Biochemist: The target is an SDR family oxidoreductase from the Terrabacteria group, possibly just one domain of it, and the binder is a 93-residue minibinder.

Target sequence: MRTAGEGRIVAISSLSGVYATEKFPGLTAYNASKAGLVGLVEGIAVDGREFGVSAACVSPGAVDTEMLRMANPALRAGLTPYDVAAVIVTVLEDLLPAASGANIPLFSNR

Starting binder: GKSNLPKEERKKIVFLMPKSGNPEGDKEDFLIVKEIIKHALLLDADDEEDYKELIKDQIKSNKEMKEEYSGDAFLVKAFEAVIEILEELLEEA

Folding the sequences together gives this model.
């Protein structure tokens, strides 16, 4: 019983799972899980084609949240949740299904 | 623009795979992704009632995908995490 409509999935990963980006101490399992998510999206893209399912991954760097600012006031993130949300909407509405299987890293330009 | 749920309105699914084994990182990831999803739905919403309907549509879509991938425990947990986020957003809306 496959879904009759088309499915579009956006996975939210992290630069911590992207090859050749800066890694921080203590995040080994986190890095691995986020990298694994990129591979899973590629698999979903392949397997989901016959069911009308497409998928892409967005891998943001540090995201400026109220919680992060309160916990670490000196830390500056180059992305807001709004910036990441805008990319996700663009992927869902404009880039899928054509870009199915893609990983879209978002680098901070501070 | 919003109406009753045609199938094309169900194309948007957002999910998170936060199960890293680091409880503090997983908790922080949940909060970050919740803000991201909230803003993504608000960008599409026409008003507060449409926002609530979009959340409901997303819960339904993620439950359908969870069932579709029910043989993959990792994906099931990832869809469950997103459903939890969406249910919190609905309560707050």
């Amino acid at each position: 019983m496959r879904t009759a409509g088309e499915g579009r999935i956006v996975a939210i990963s992290s630069l911590s799972g992207v090859y050749a980006t800066e890694k921080f101490p203590g995040l080994t399992a986190y890095n691995a899980s986020k990298a694994g998510l990129v591979g899973l999206v590629e698999g979903i893209a392949v397997d989901g084609r016959e069911f009308g399912v497409s998928a892409a991954c967005v891998s943001p760097g540090a995201v400026d949240t109220e919680m992060l600012r309160m916990a670490n006031p000196a830390l500056r993130a180059g992305l807001t949740p709004y910036d990441v949300a805008a990319v996700i909407v663009t992927v869902l509405e404009d880039l899928l299904p054509a870009a199915s299987g893609a990983n879209i890293p978002l680098f901070s330009n501070r | 623009g919003k109406s009753n749920l045609p199938k094309e309105e169900r194309k948007k699914i957002v999910f998170l795979m936060p199960k890293s084994g680091n409880p503090e990182g997983d908790k922080e990831d949940f909060l970050i992704v919740k803000e991201i999803i909230k803003h993504a739905l608000l960008l599409d919403a026409d008003d507060e009632e449409d926002y609530k309907e979009l959340i409901k549509d997303q819960i339904k879509s993620n439950k359908e995908m969870k069932e579709e991938y029910s043989g993959d425990a990792f994906l099931v947990k990832a869809f469950e995490a997103v459903i939890e986020i969406l249910e919190e957003l609905l309560e707050e809306a």

What does the site look like?

Structural biologist: It is largely hydrophobic, with a target strand running from Gly7 to Ile12 and helices carrying Tyr30, Leu37, Leu40, Pro81, Val89 and Leu92. The target's Arg8, Lys34 and Glu93 add charges. All structures and binding effects here are predictions, so they may be mistaken.

Biochemist: How does the first candidate, K12G, do?

Structural biologist: It is predicted to be neutral, so the starting design remains the incumbent, our best so far. Lys12, on the binder's strand, only grazes target Arg8, while glycine makes a backbone hydrogen bond with it. Glycine's flexibility may offset that gain.

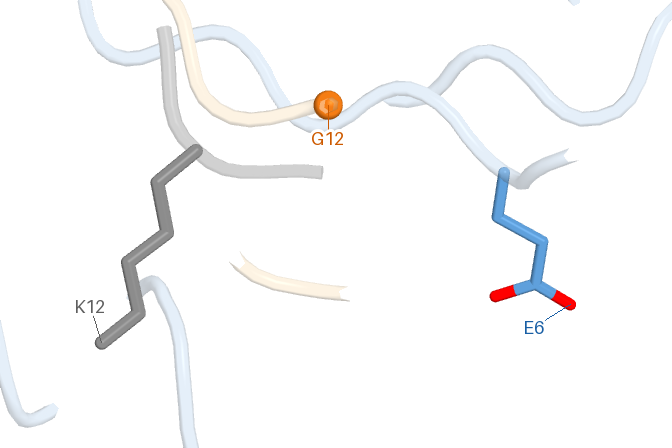
K12G near target Glu6, with the old binder overlaid on the new pose, the old side chain gray, the new residue orange and the target blue. Each close-up shows one of several predicted models, with close polar atoms joined by dashes; the text goes by what most predictions agree on, which may be fewer bonds.

Biochemist: What about R10H+V14F?

Structural biologist: Computed binding stays level, and neither mutation is kept. Binder loop position 10 has no lasting contact as arginine or histidine. On the strand, Phe14 merely brushes target Val10, as valine does, so the larger side chain appears to add little packing.

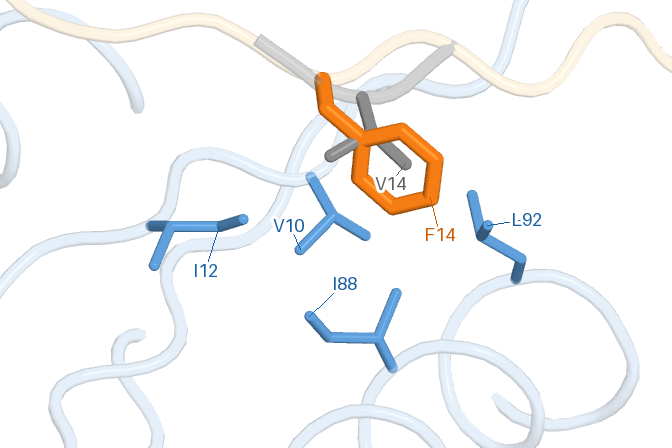
V14F with target Val10, Ile12, Ile88 and Leu92.

Biochemist: And K7S+E35Q?

Structural biologist: The pair ties with the incumbent in silico and is dropped. Binder loop position 7 stays free of the target. In the first helix, Gln35 rests against target Pro81 just as glutamate does, suggesting that this contact doesn't need the charge.

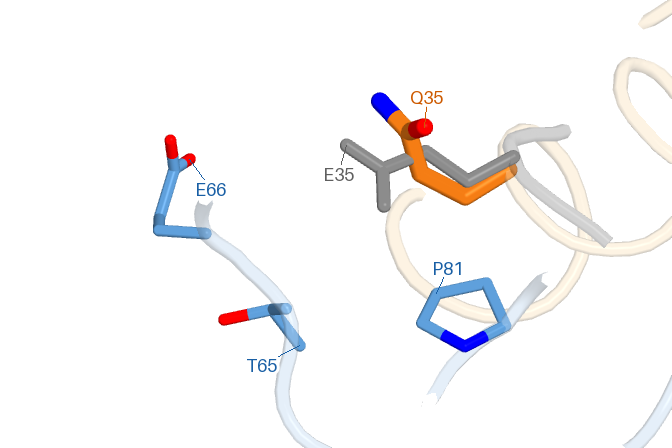
E35Q with target Thr65, Glu66 and Pro81.

Biochemist: What happens with K11Y+G25K?

Structural biologist: It is predicted to strengthen binding and becomes the incumbent. In the binder's loop, Lys11 lies against target Glu6 and Arg8, whereas Tyr11 reaches target Leu92. In the first helix, Gly25 has no stable contact, but Lys25 lies along target Leu27 and Tyr30. An aromatic ring and lysine's long hydrocarbon stem can both cover nonpolar surface, though this candidate can't separate their contributions.

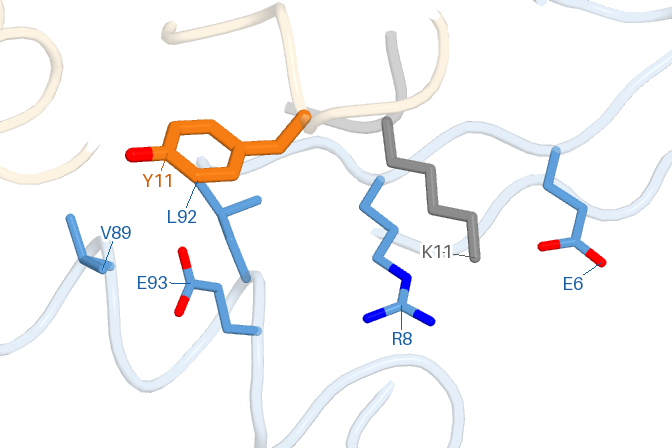
K11Y with target Glu6, Arg8, Val89, Leu92 and Glu93.

Biochemist: On that background, what does E68K+F74Y do?

Structural biologist: Its predicted effect is neutral, so the incumbent stands. Glu68, in the binder's second helix, forms a salt bridge with target Arg2; lysine loses it and just skims target Phe51. In the third helix, Phe74 meets target Ser33 and Leu40, and tyrosine retains only Leu40. Binder Glu9 picks up target Ala4, which might partly compensate.

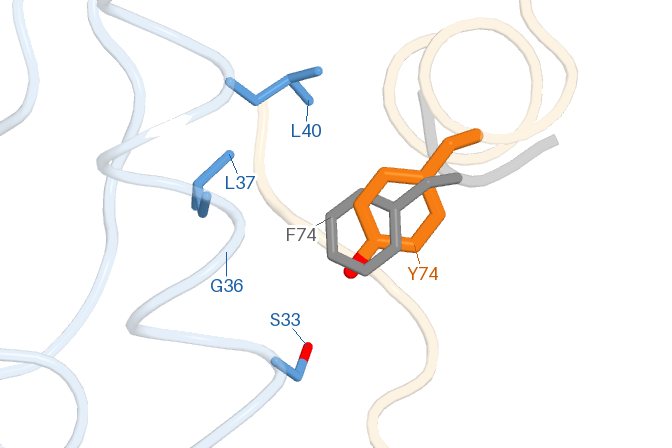
F74Y with target Ser33, Gly36, Leu37 and Leu40.

Biochemist: How does K12L fare?

Structural biologist: Computed binding hardly moves, and lysine stays. On the binder's strand, Lys12 has only glancing contact with target Met1 and Arg8. Leucine settles against that methionine, a reasonable hydrophobic pairing that brings no evident benefit.

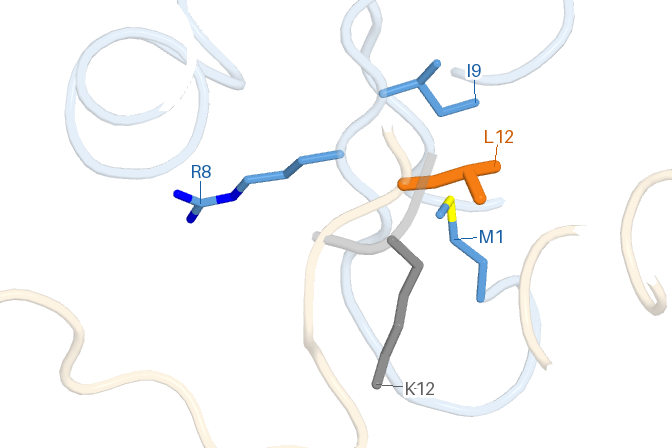
K12L with target Met1, Arg8 and Ile9.

Biochemist: And S3E, near the binder's amino terminus?

Structural biologist: It is predicted to be neutral and isn't adopted. Ser3 sits in a loop at the fringe of target Glu93, and glutamate has no persistent contact. There seems to be little to lose here.

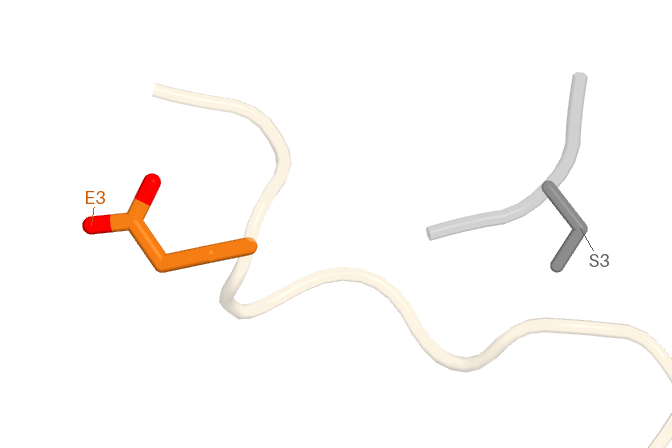
S3E with the old binder overlaid on the new pose and no target residue near enough to draw.

Biochemist: What does L31F do in the first helix?

Structural biologist: It performs like the incumbent in silico, so leucine remains. Binder Leu31 touches target Met67, and phenylalanine extends to target Thr65 as well. The contacts don't explain why the wider reach brings no gain.

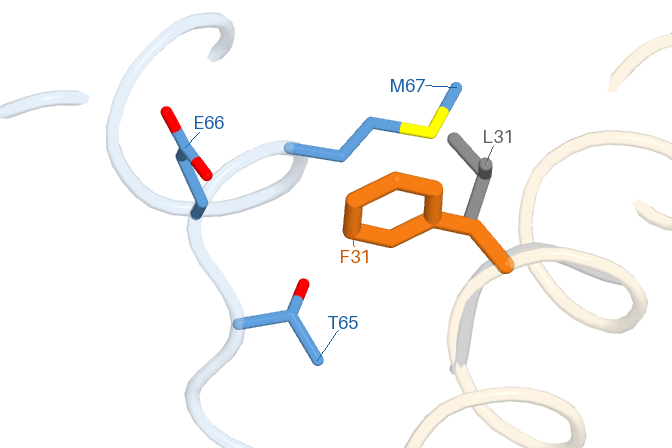
L31F with target Thr65, Glu66 and Met67.

Biochemist: What about D29R, in the same helix?

Structural biologist: It is predicted to destabilize the complex severely and is rejected. Binder Asp29 forms a salt bridge with target Lys34, and both hydrogen-bonds to and leans on target Tyr30. Arginine keeps none of this, probably because it brings a long, positive side chain toward a positive lysine.

The binder also shifts. Its Ser20 loses target Tyr30, and its Lys25 loses target Leu27 and Tyr30. New contacts from binder Leu5, Ile32 and Tyr69 to target Glu6, Thr65 and Leu40, respectively, apparently can't make up for it.

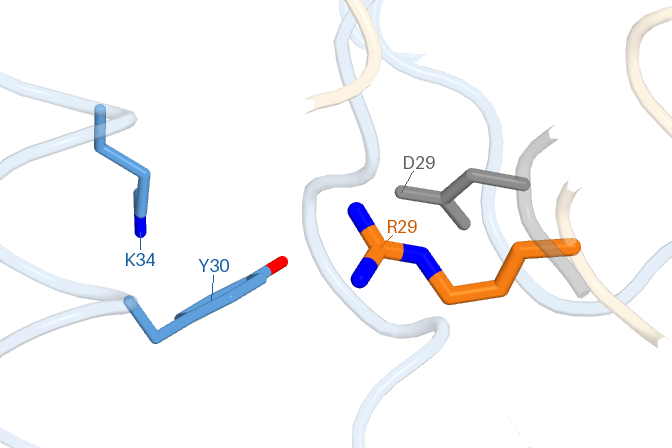
D29R with target Tyr30 and Lys34.

Biochemist: How does K12L+S61L compare with the incumbent?

Structural biologist: Predicted binding is about the same, and both are set aside. In place of lysine's faint contacts, binder Leu12 makes a backbone hydrogen bond with target Arg8 and nestles against target Ile9, without an evident payoff. Position 61, in the binder's second helix, engages the target as neither serine nor leucine.

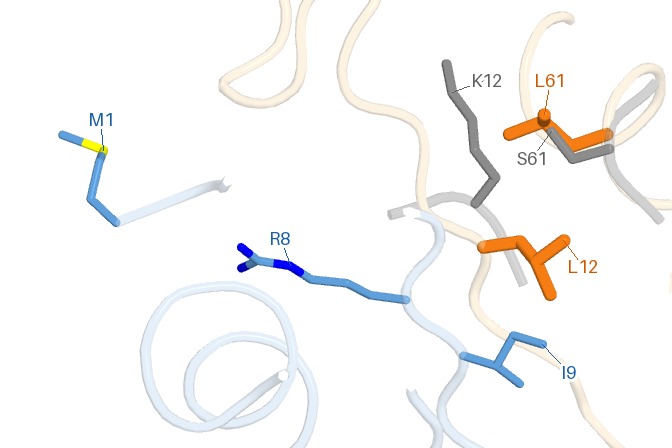
K12L+S61L with target Met1, Arg8 and Ile9.

Biochemist: What comes of Y11K+D50E?

Structural biologist: The combination is predicted to be neutral, leaving the incumbent in place. Binder position 11 trades tyrosine's contact with target Leu92 for lysine lying against target Arg8, despite their like charges. Position 50, in the second helix, finds no partner either way. This hints that binder Lys25 matters more than Tyr11 in the earlier gain, although D50E clouds the comparison.

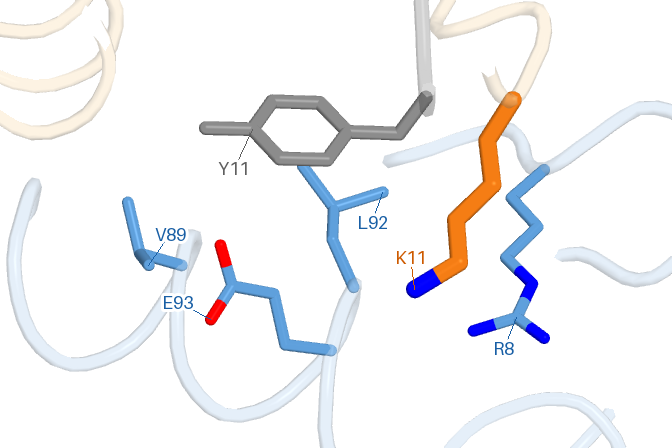
Y11K with target Arg8, Val89, Leu92 and Glu93.

Biochemist: And I13K, on the strand?

Structural biologist: Computed binding holds steady, and isoleucine is retained. Binder Ile13 lightly touches target Arg8, while lysine lies against target Leu92. Any packing gained may be balanced by the cost of placing a charge near nonpolar surface.

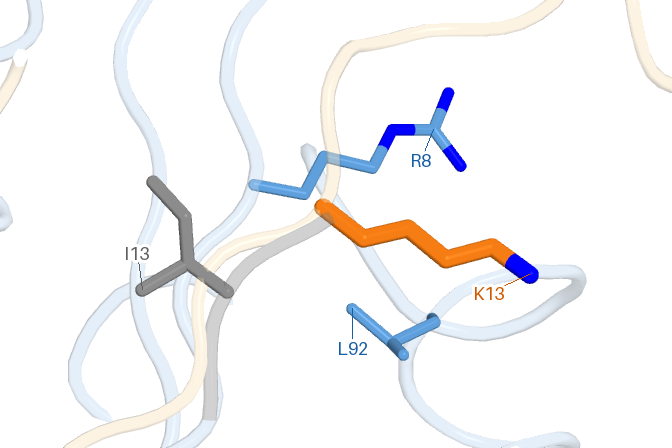
I13K with target Arg8 and Leu92, the old binder overlaid on the new pose.

Biochemist: What is the result for Y11E+I37R?

Structural biologist: This candidate underperforms in silico and is discarded. Binder Glu11 gives up tyrosine's contact with target Leu92 and sits near target Glu6, where repulsion is plausible. In the first helix, Ile37 grazes target Ile12, while arginine has no settled contact and may suit those hydrophobic surroundings poorly. Binder Ile36 does gain target Ala85. Either mutation, or both, could be responsible for the decline.

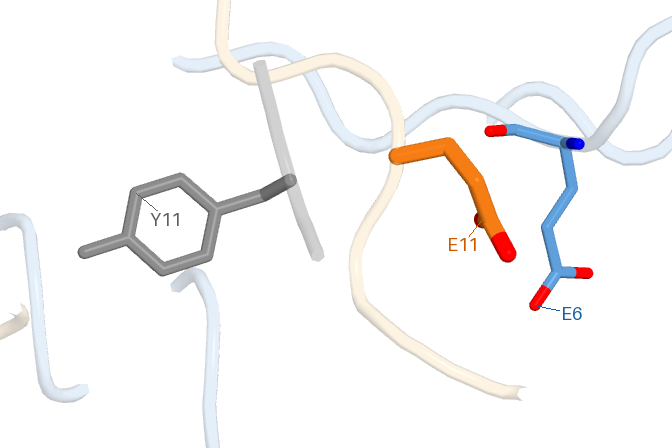
Y11E with target Glu6, the old binder overlaid on the new pose.

Biochemist: How about D44L?

Structural biologist: Computed binding goes up, and Leu44 joins Tyr11 and Lys25 in the incumbent. Asp44, in the binder's first helix, puts a negative charge close to target Glu93. Leucine instead packs against that glutamate and target Val89, so it probably both relieves repulsion and covers hydrophobic surface. Binder Phe15 also gains contacts with target Val10 and Ile88. As the only mutation, D44L earns the credit, though part of its effect may be indirect.

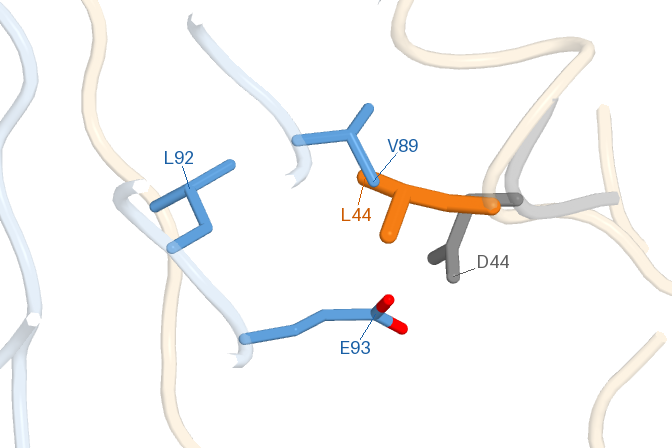
D44L with target Val89, Leu92 and Glu93.

Biochemist: With that in place, what does Y11K+K12L do?

Structural biologist: It matches the incumbent in silico and isn't carried forward. Binder Tyr11 now touches target Glu6, Arg8 and Leu92, all of which lysine loses. Binder Lys12 has backbone hydrogen bonds to target Glu6 and Arg8; leucine keeps the latter and rests against target Ala4 and Glu6.

Elsewhere, binder Leu5 reaches target Leu92 and Glu93, and binder Glu9 forms a salt bridge with target Arg8. Meanwhile, binder Val14 stops packing against target Ile9, and binder Phe15 leaves target Val10 and Ile88. The gains and losses may roughly cancel.

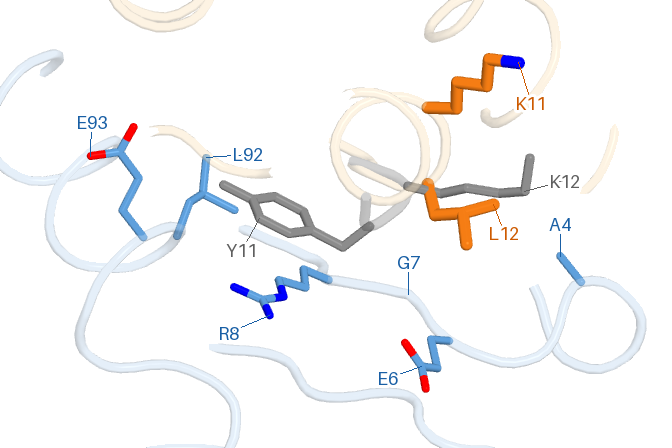
Y11K+K12L with target Ala4, Glu6, Gly7, Arg8, Leu92 and Glu93.

Biochemist: And K25L+L44D?

Structural biologist: It is predicted to be strongly deleterious, so the incumbent stays. Binder Leu25 touches target Leu27 and Tyr30 just as lysine does, but Asp44 replaces leucine's packing with a like charge beside target Glu93. Binder Tyr11 also loses target Glu6 and Leu92, and binder Lys12 loses its backbone bond to that Glu6. Binder Ser20, Ile37 and Leu43 gain target Ala29, Ile12 and Ala86, respectively, without rescuing it. Undoing D44L probably explains part of the drop, but K25L may contribute too.

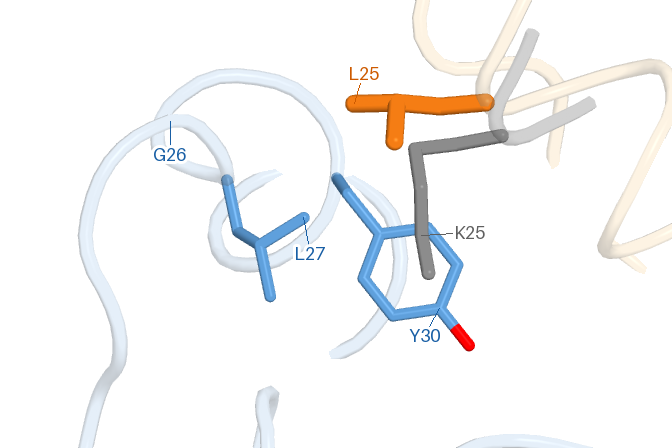
K25L with target Gly26, Leu27 and Tyr30.

Biochemist: What does H39Y do?

Structural biologist: It is predicted to be neutral, and histidine is kept. Either ring, projecting from the binder's first helix, sits against target Pro81 and Tyr82, so they appear to do the same job.

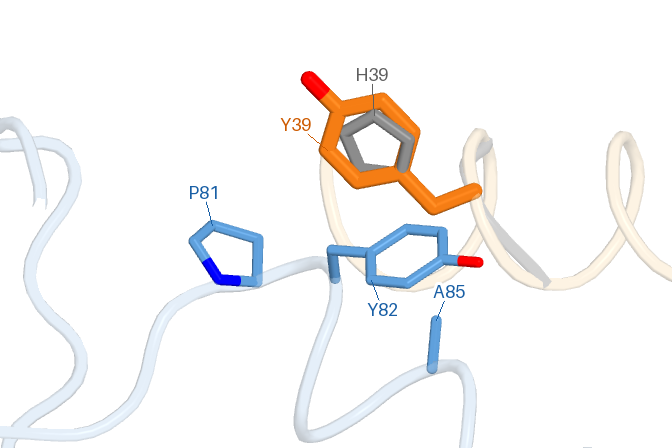
H39Y with target Pro81, Tyr82 and Ala85.

Biochemist: Which design comes out best overall?

Structural biologist: The one carrying K11Y+G25K+D44L. It far outperforms the starting binder in silico, and its interface is predicted with confidence.

Its sequence is: GKSNLPKEERYKIVFLMPKSGNPEKDKEDFLIVKEIIKHALLLLADDEEDYKELIKDQIKSNKEMKEEYSGDAFLVKAFEAVIEILEELLEEA

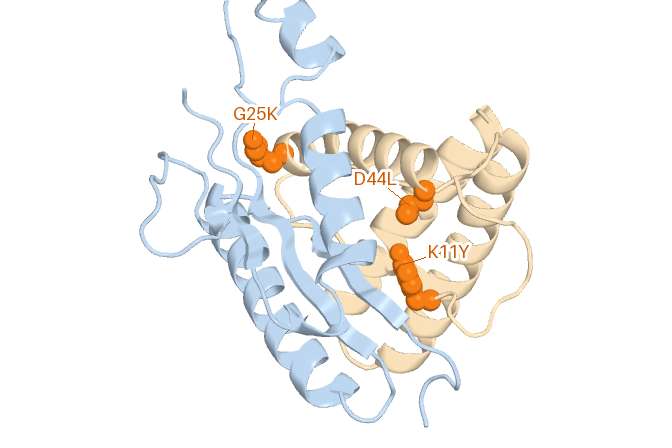
The whole final complex, with the target pale blue, the binder pale orange and the side chains of K11Y+G25K+D44L as orange spheres.

Biochemist: So what does this target want from a binder?

Structural biologist: The predictions favor a binder strand paired with the target's, using backbone hydrogen bonds from binder Lys12, Val14 and Leu16, with hydrophobic side chains at 14 to 16. Alongside it, binder Ile32, Val33, Ile36, Ala40, Leu43 and Leu44 present a nonpolar helical face to target Ile12, Val63 and the helix from Pro81 onward. Either ring tried at binder position 39 serves, and binder Phe74 and Leu75 cover target Leu40.

The clearest predicted preferences are aspartate at binder position 29, facing target Tyr30 and Lys34, and leucine at 44, facing target Val89 and Glu93. Binder Tyr11 and Lys25 are favored as a pair, although lysine is tolerated at 11. The predictions argue against arginine at 29, aspartate at 44, and glutamate at 11 combined with arginine at 37. Simply enlarging a side chain, as at binder positions 14 and 31, brings no computed gain.